The starting design was a 94-residue minibinder set against NADPH-dependent 7-cyano-7-deazaguanine reductase from Alphaproteobacteria.

Target sequence: MNKTSVLGKKTQFKSSPLGYKFDKIKNKNVDTAYDIRITVPEFTSICPVTGQPDFATIIIDYVPNVLIVESKSFKLFIQSFRNFGIFHEDVILMIGKALKNSLKPKWIRCIGYFAPRGGIPIDVFWQSSIPPKNIYLPEINTTLLKINR

Starting binder: GFDEPFDPDGDDDEQIRFLERLVQAFSRYLERQRPSDPEEDEIVRDFAKAMIAAVIIINDIEDDPGNRDLRRRLDERIQLMIRLMNAWLRRQQQ

Folding the sequences together gives this model.
Amino acid sequence: MNKTSVLGKKTQFKSSPLGYKFDKIKNKNVDTAYDIRITVPEFTSICPVTGQPDFATIIIDYVPNVLIVESKSFKLFIQSFRNFGIFHEDVILMIGKALKNSLKPKWIRCIGYFAPRGGIPIDVFWQSSIPPKNIYLPEINTTLLKINR
Amino acid sequence: GFDEPFDPDGDDDEQIRFLERLVQAFSRYLERQRPSDPEEDEIVRDFAKAMIAAVIIINDIEDDPGNRDLRRRLDERIQLMIRLMNAWLRRQQQ
């Protein structure tokens, strides 16, 4: 099957992340341990209880094995959540586990910092395992992430 | 209510389409009536969690299509979602 992910049905756009298939690139540096960080500064989904939009900054770190996610494909996956009803903890788990299953990385972490909707901020942290000790994991500074991006 | 039979032995596209229809059906009910108490909040939370589990199992089936345990577990998640949606509907009739 040679051409087929988001575009396999010829520009059919769905407003749902269910069944999304990532495009992937081979990791040319499979024998070197390193971190890839993907930052999603303005993530949006819908709260299933209130029907109101939720907003978050999402940060993904992973140590690739043989596969790296293609960046446009990842962006389209993120955009598919815009009108999708899902709770904060579930969106982080869904994104993290979808990438883990597709890329089969040596390690992956997904973190969400959700904007408060009543004064209580919710942060969600998930990782596939204890982080590797032989890589540099950059610190997270949420103020800098918003300013610099 | 949602009456469509689910085939746990279908291919992954059919399973995703069924899941999409089920999620869309419940979403329409929630647009008409938002949850109003902790029991209704829990129904919505449990539905969402079963949805996530179902997506993960469908992905695992792609890698191991002959695994009957995965297909049984998928069916269990889907039936739970249907039961939760029906419990929601019964509460709206009271």
């Amino acid at each position: 099957m040679n051409k087929t992910s988001v575009l396999g049905k010829k520009t059919q756009f769905k407003s749902s992340p269910l069944g999304y298939k990532f495009d992937k690139i081979k990791n040319k540096n499979v024998d070197t341990a390193y971190d890839i960080r993907i930052t999603v500064p303005e993530f949006t989904s819908i709260c299933p209880v209130t029907g109101q939009p939720d907003f978050a900054t999402i940060i993904i770190d992973y140590v690739p094995n043989v596969l790296i996610v293609e960046s446009k494909s990842f962006k389209l996956f993120i955009q598919s959540f815009r009108n999708f009803g899902i709770f904060h903890e579930d969106v982080i788990l869904m994104i993290g586990k979808a990438l883990k299953n597709s890329l089969k990385p040596k390690w992956i972490r997904c973190i969400g910092y959700f904007a408060p909707r009543g004064g209580i901020p919710i942060d969600v942290f998930w990782q596939s395992s204890i982080p590797p000790k032989n890589i540099y994991l950059p610190e997270i500074n949420t103020t800098l992430l918003k300013i610099n991006r | 209510g949602f009456d469509e039979p689910f085939d746990p032995d279908g291919d992954d596209d059919e399973q995703i389409r069924f899941l999409e229809r089920l999620v869309q059906a419940f979403s329409r009910y929630l647009e008409r009536q938002r949850p109003s108490d902790p029991e209704e909040d829990e129904i919505v939370r449990d539905f969402a969690k079963a949805m996530i589990a179902a997506v993960i199992i469908i992905n695992d089936i792609e890698d191991d299509p002959g695994n009957r345990d995965l297909r049984r577990r998928l069916d269990e998640r889907i039936q739970l979602m249907i039961r939760l949606m029906n419990a929601w509907l019964r509460r709206q009739q009271q």

Nothing was measured: all structures and effects of sequence changes were computed predictions.

The binder's first helix laid I16, L19 and E20 against target loop residue L18, and its connecting loop met target P48, V49 and T50. Its second helix ran from target P48 and V49, past F84 and F87, to the target helix bearing D90, M94 and K97. Salt bridges reached target K21, E89 and K104. This design was the first template, the best-so-far sequence on which replacements were made.

Trial 1 made D60A in the second helix, where the aspartate grazed target N101. In the model, the replacement appeared to leave the binder worse at binding. No reliable pose emerged, and so faint an original contact did not explain the loss.

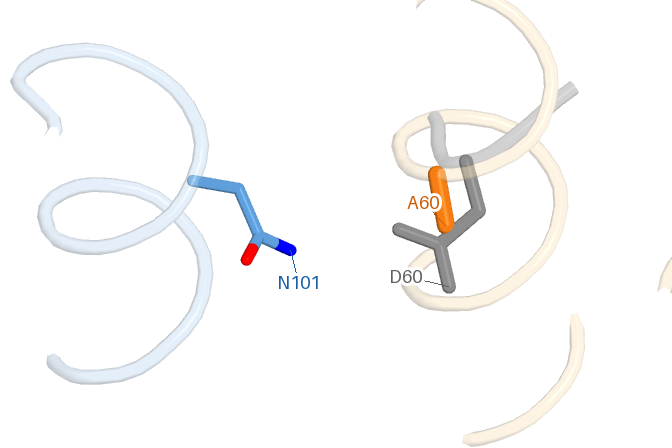
D60A beside target N101, with the old side chain gray, the new one orange and target residues blue. In every panel, a dashed line is a polar contact in that particular model; the text follows the consensus of the predictions, so the two can differ.

Trial 2 paired D41K and I56F in the second helix. D41 had brushed target V49, and I56 had rested on target K97. The pair's predicted affinity far exceeded the template's, and both replacements were kept. K41 now lay against target V49, while F56 spanned target L93, M94 and K97. The longer lysine and broader ring plausibly covered more nonpolar surface, though their shares could not be separated.

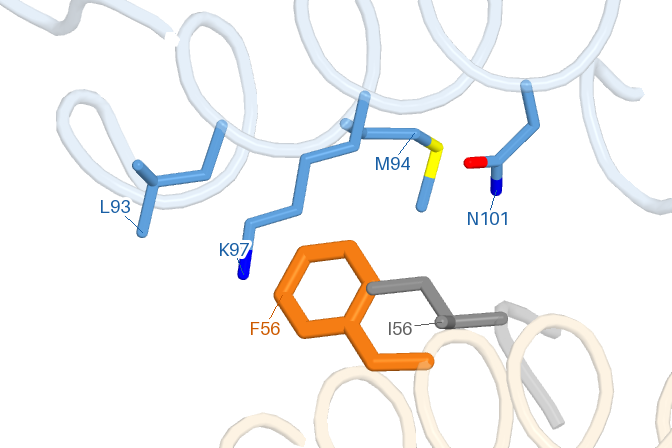
I56F with target L93, M94, K97 and N101.

Trial 3 combined E20G in the first helix with V44F in the second. E20 had lightly touched target S16 and L18, and V44 had sat against target P48 and V49. With the template as baseline, the pair sharply lowered computed affinity. The binder could not be placed reliably. Glycine may have loosened its helix, or the ring may have fitted poorly in this template.

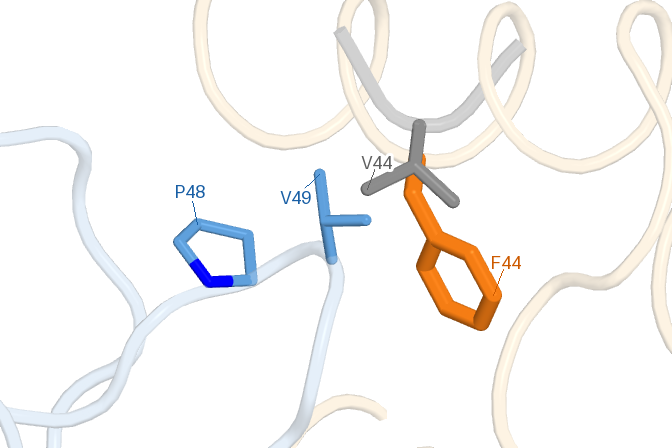
V44F with target P48 and V49.

Trial 4 introduced D12P in the first helix. D12 had paired with target K21 at the start but held no consistent contact in the current template. The predicted binding call was a gain, and P12 was carried forward. Proline made no lasting contact either, although binder E20 settled against target S16. The benefit was probably indirect, perhaps from stiffening the beginning of the helix.

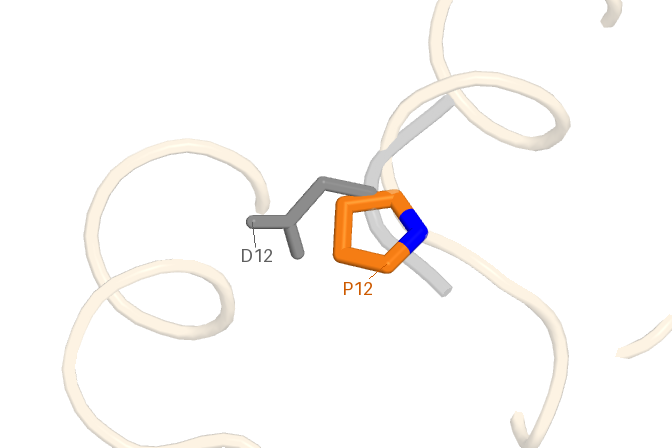
D12P, with no target residue near enough to draw.

Trial 5 made K41M and F56W. K41 had leaned on target V49, and F56 on target L93, M94 and K97. The modelled binder appeared to bind less well than the template. M41 lost steady contact, and W56 retained target M94 and K97 but not L93. Either lapse could have mattered, and the larger ring evidently did not guarantee wider coverage.

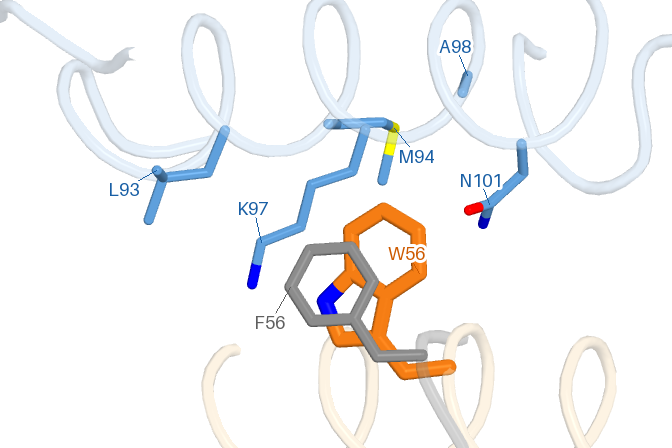
F56W among target L93, M94, K97, A98 and N101.

Trial 6 tested L30Y in the first helix, where leucine just reached target P48. Its predicted affinity trailed the template's. Tyrosine hydrogen-bonded to the backbone of target P48 and G51, but binder R34 lost its own bond to P48, binder P35 left target V49, and binder E20 no longer nestled against target S16. The new bonds seemed to cost more in existing contacts than they returned.

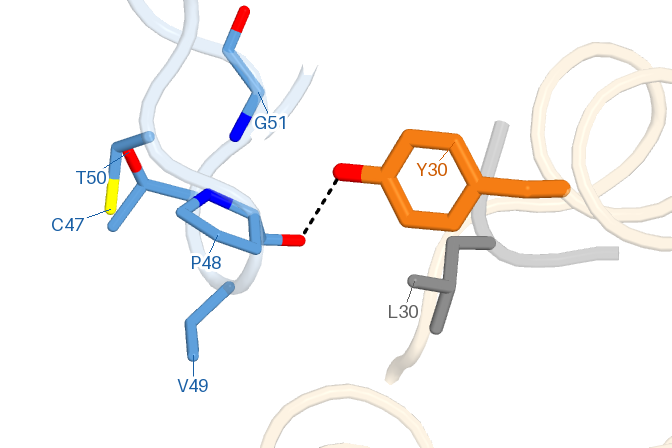
L30Y alongside target C47, P48, V49, T50 and G51.

Trial 7 joined E20H with F56E. E20 had hydrogen-bonded to target S16 and touched L18, while F56 had covered target L93, M94 and K97. Relative to the template, computed affinity fell steeply, and no dependable pose remained. A carboxylate would be expected to suit that largely nonpolar patch poorly, but histidine could also have disrupted the serine bond.

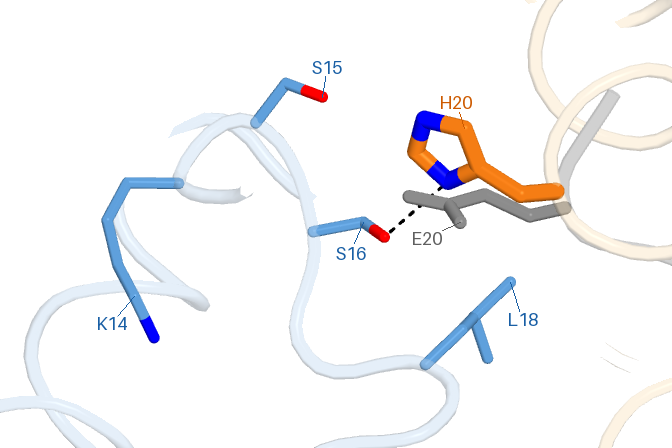
E20H near target K14, S15, S16 and L18.

Trial 8 made F56S and E62P in the second helix, replacing the ring on target L93, M94 and K97 and a salt bridge to target K21. The modelled binding call against the template was a loss. Neither new residue held a steady contact. Serine was probably too short to span the patch, and proline removed a charge while possibly straining the helix.

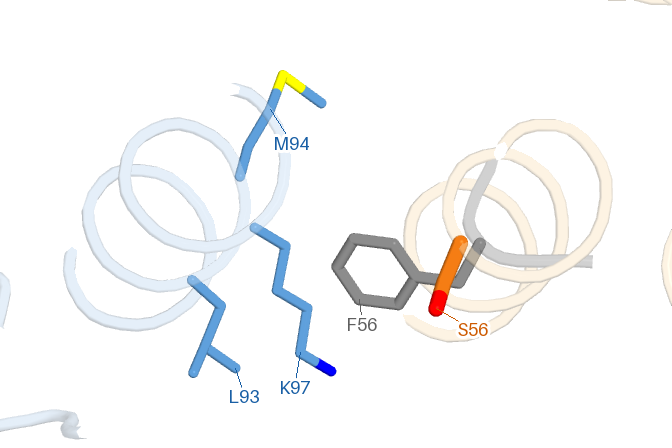
F56S with target L93, M94 and K97.

Trial 9 combined V44A and F56L. Valine had met target P48 and V49, and phenylalanine target L93, M94 and K97. In the model, the pair appeared to leave the binder far worse at binding than the template. Its placement was uncertain. Both positions stayed nonpolar but shrank, suggesting that side-chain volume mattered at one or both.

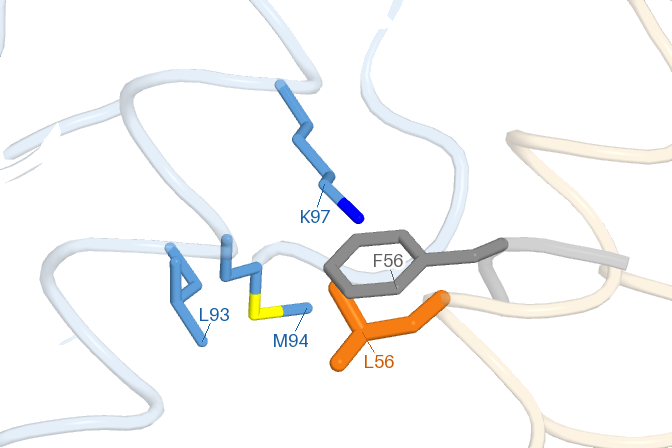
F56L facing target L93, M94 and K97.

Trial 10 paired E20D with N59W. E20 had touched target L18 and hydrogen-bonded to S16, while N59, in the second helix, had skimmed target N101. The affinity predicted for the pair greatly exceeded the template's, and both were adopted. D20 preserved the hydrogen bond and the leucine contact, and W59 lay across target K97 and A98. Extra surface buried by the indole was a plausible cause, though the shorter acid may also have helped.

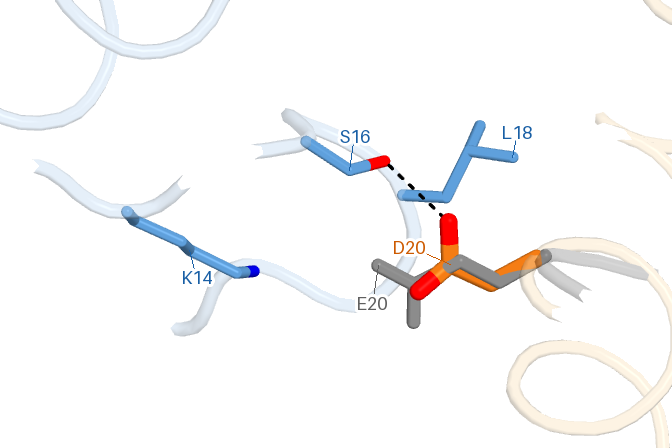
E20D near target K14, S16 and L18.

Trial 11 made L30S and V44F. L30 had grazed target P48, and V44 had contacted both P48 and V49. Computed affinity stayed about at the new template's baseline. S30 had no stable partner, and F44 touched only target V49. Phenylalanine was thus tolerable here, which cast suspicion on E20G in trial 3, although the template and accompanying replacement differed.

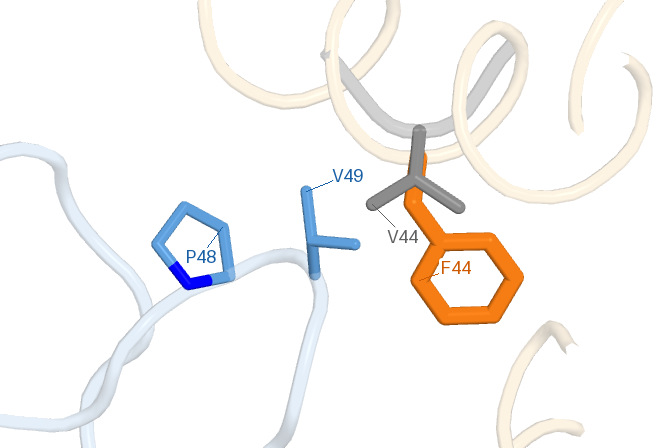
V44F beside target P48 and V49.

Trial 12 placed V55W in the second helix, where valine had only marginal contact with target L18. The predicted binding call was a large loss against the template. Yet tryptophan reached target P17, L18, F84 and M94, binder I52 gained target I86, and binder W59 gained target M94 and N101. These contacts did not explain the result, though the bulky ring may have crowded the interface.

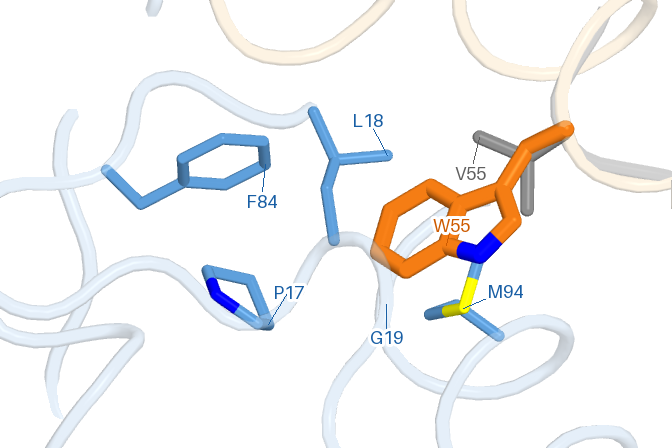
V55W among target P17, L18, G19, F84 and M94.

Trial 13 tested R45A in the second helix, where arginine rested on target F87. The modelled binder appeared no better or worse at binding, and the template stood. Alanine still met F87, suggesting that this contact needed neither length nor charge. The starting design's salt bridge from R45 to target E89 was already absent in the template.

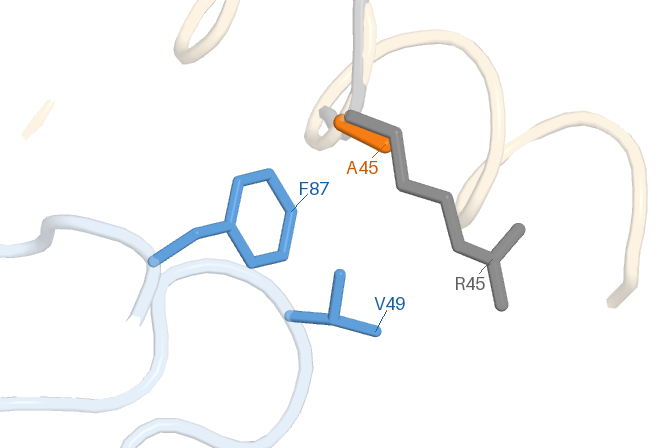
R45A with target V49 and F87.

Trial 14 combined L19G in the first helix with K49Q in the second. L19 had pressed on target L18, while K49 had lain along target F87 and formed salt bridges with E89 and D90. Predicted affinity trailed the template's by a wide margin, with no trustworthy pose. Glycine removed a nonpolar side chain and glutamine a complementary charge, so either could have been responsible.

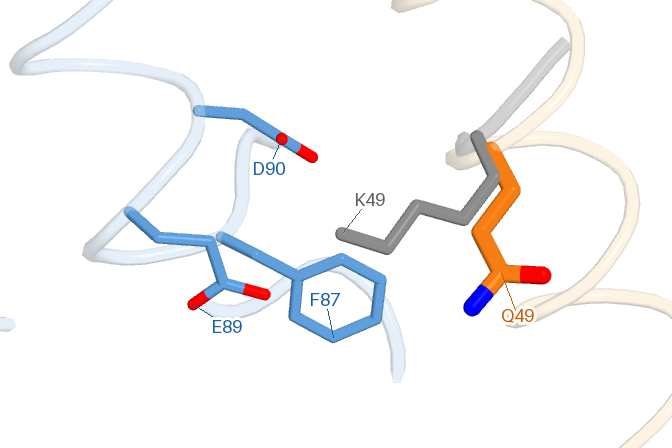
K49Q with target F87, E89 and D90, the variant overlaid on the earlier design's pose.

Trial 15 made D13E in the first helix, where aspartate formed a salt bridge with target K21. Computed affinity remained near baseline, and the template was retained. Glutamate made the same bridge, the flexible lysine presumably accommodating its extra length.

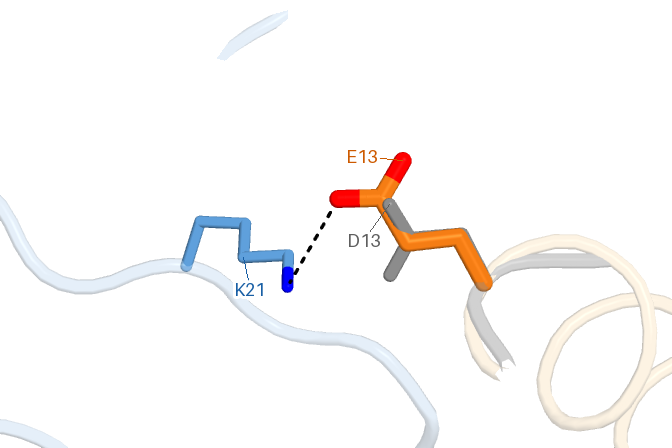
D13E beside target K21.

Trial 16 paired I16H and D20V in the first helix. I16 had covered target L18 and G19, and D20 had touched target L18 while hydrogen-bonding to S16. The modelled binding call was a loss relative to the template. H16 kept only target G19 and V20 only target L18. Binder W59 and E62 picked up contacts with target N101, which apparently did not offset the lost packing and hydrogen bond.

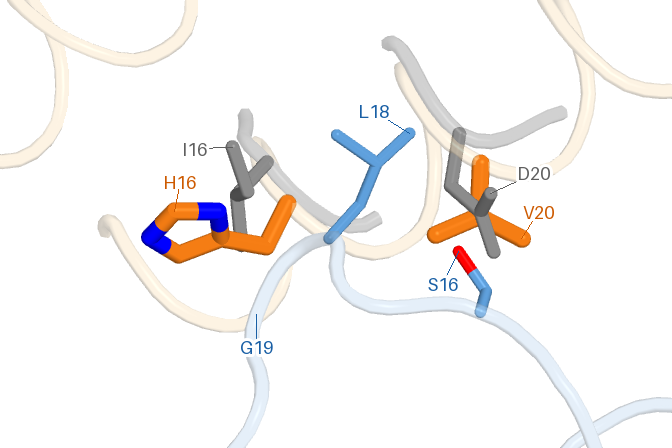
D20V and I16H with target S16, L18 and G19.

The best design overall was the one from trial 10, carrying D12P, E20D, D41K, I56F and N59W, and it was predicted to bind far better than the start.

Final binder: GFDEPFDPDGDPDEQIRFLDRLVQAFSRYLERQRPSDPEEKEIVRDFAKAMIAAVFIIWDIEDDPGNRDLRRRLDERIQLMIRLMNAWLRRQQQ

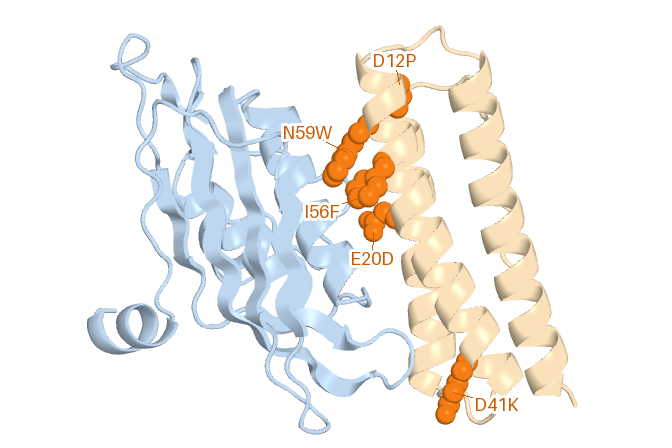
The final complex, with the target pale blue, the binder pale orange and side chains that differ from the start as orange spheres.

The predictions favored a binder with aromatic rings along the target helix: F56 over target L93, M94 and K97, and W59 over target K97 and A98. Each arrived with a second replacement, and every departure from F56 fared worse, though always as part of a pair. Nonpolar side chains covered the target loops, with binder I16, L19 and V23 on L18, binder V44 on P48 and V49, and binder A48 and M51 on F87 and F84, respectively. The long chain of binder K41 added to the cover on target V49.

Around these, the favored design placed an acid at binder position 20 for target S16, binder R34 at the backbone of target P48 and V49, binder K49 opposite target E89 and D90, and acids at binder positions 13 and 63 for target K21 and K104. It also kept binder P12 and D60 despite their scant contact, while position 13 accepted either acid and position 45 accepted alanine. The predictions disfavored tyrosine at binder position 30, tryptophan at 55, and pairs that put glycine into the first helix. Added contacts alone did not ensure better predicted binding.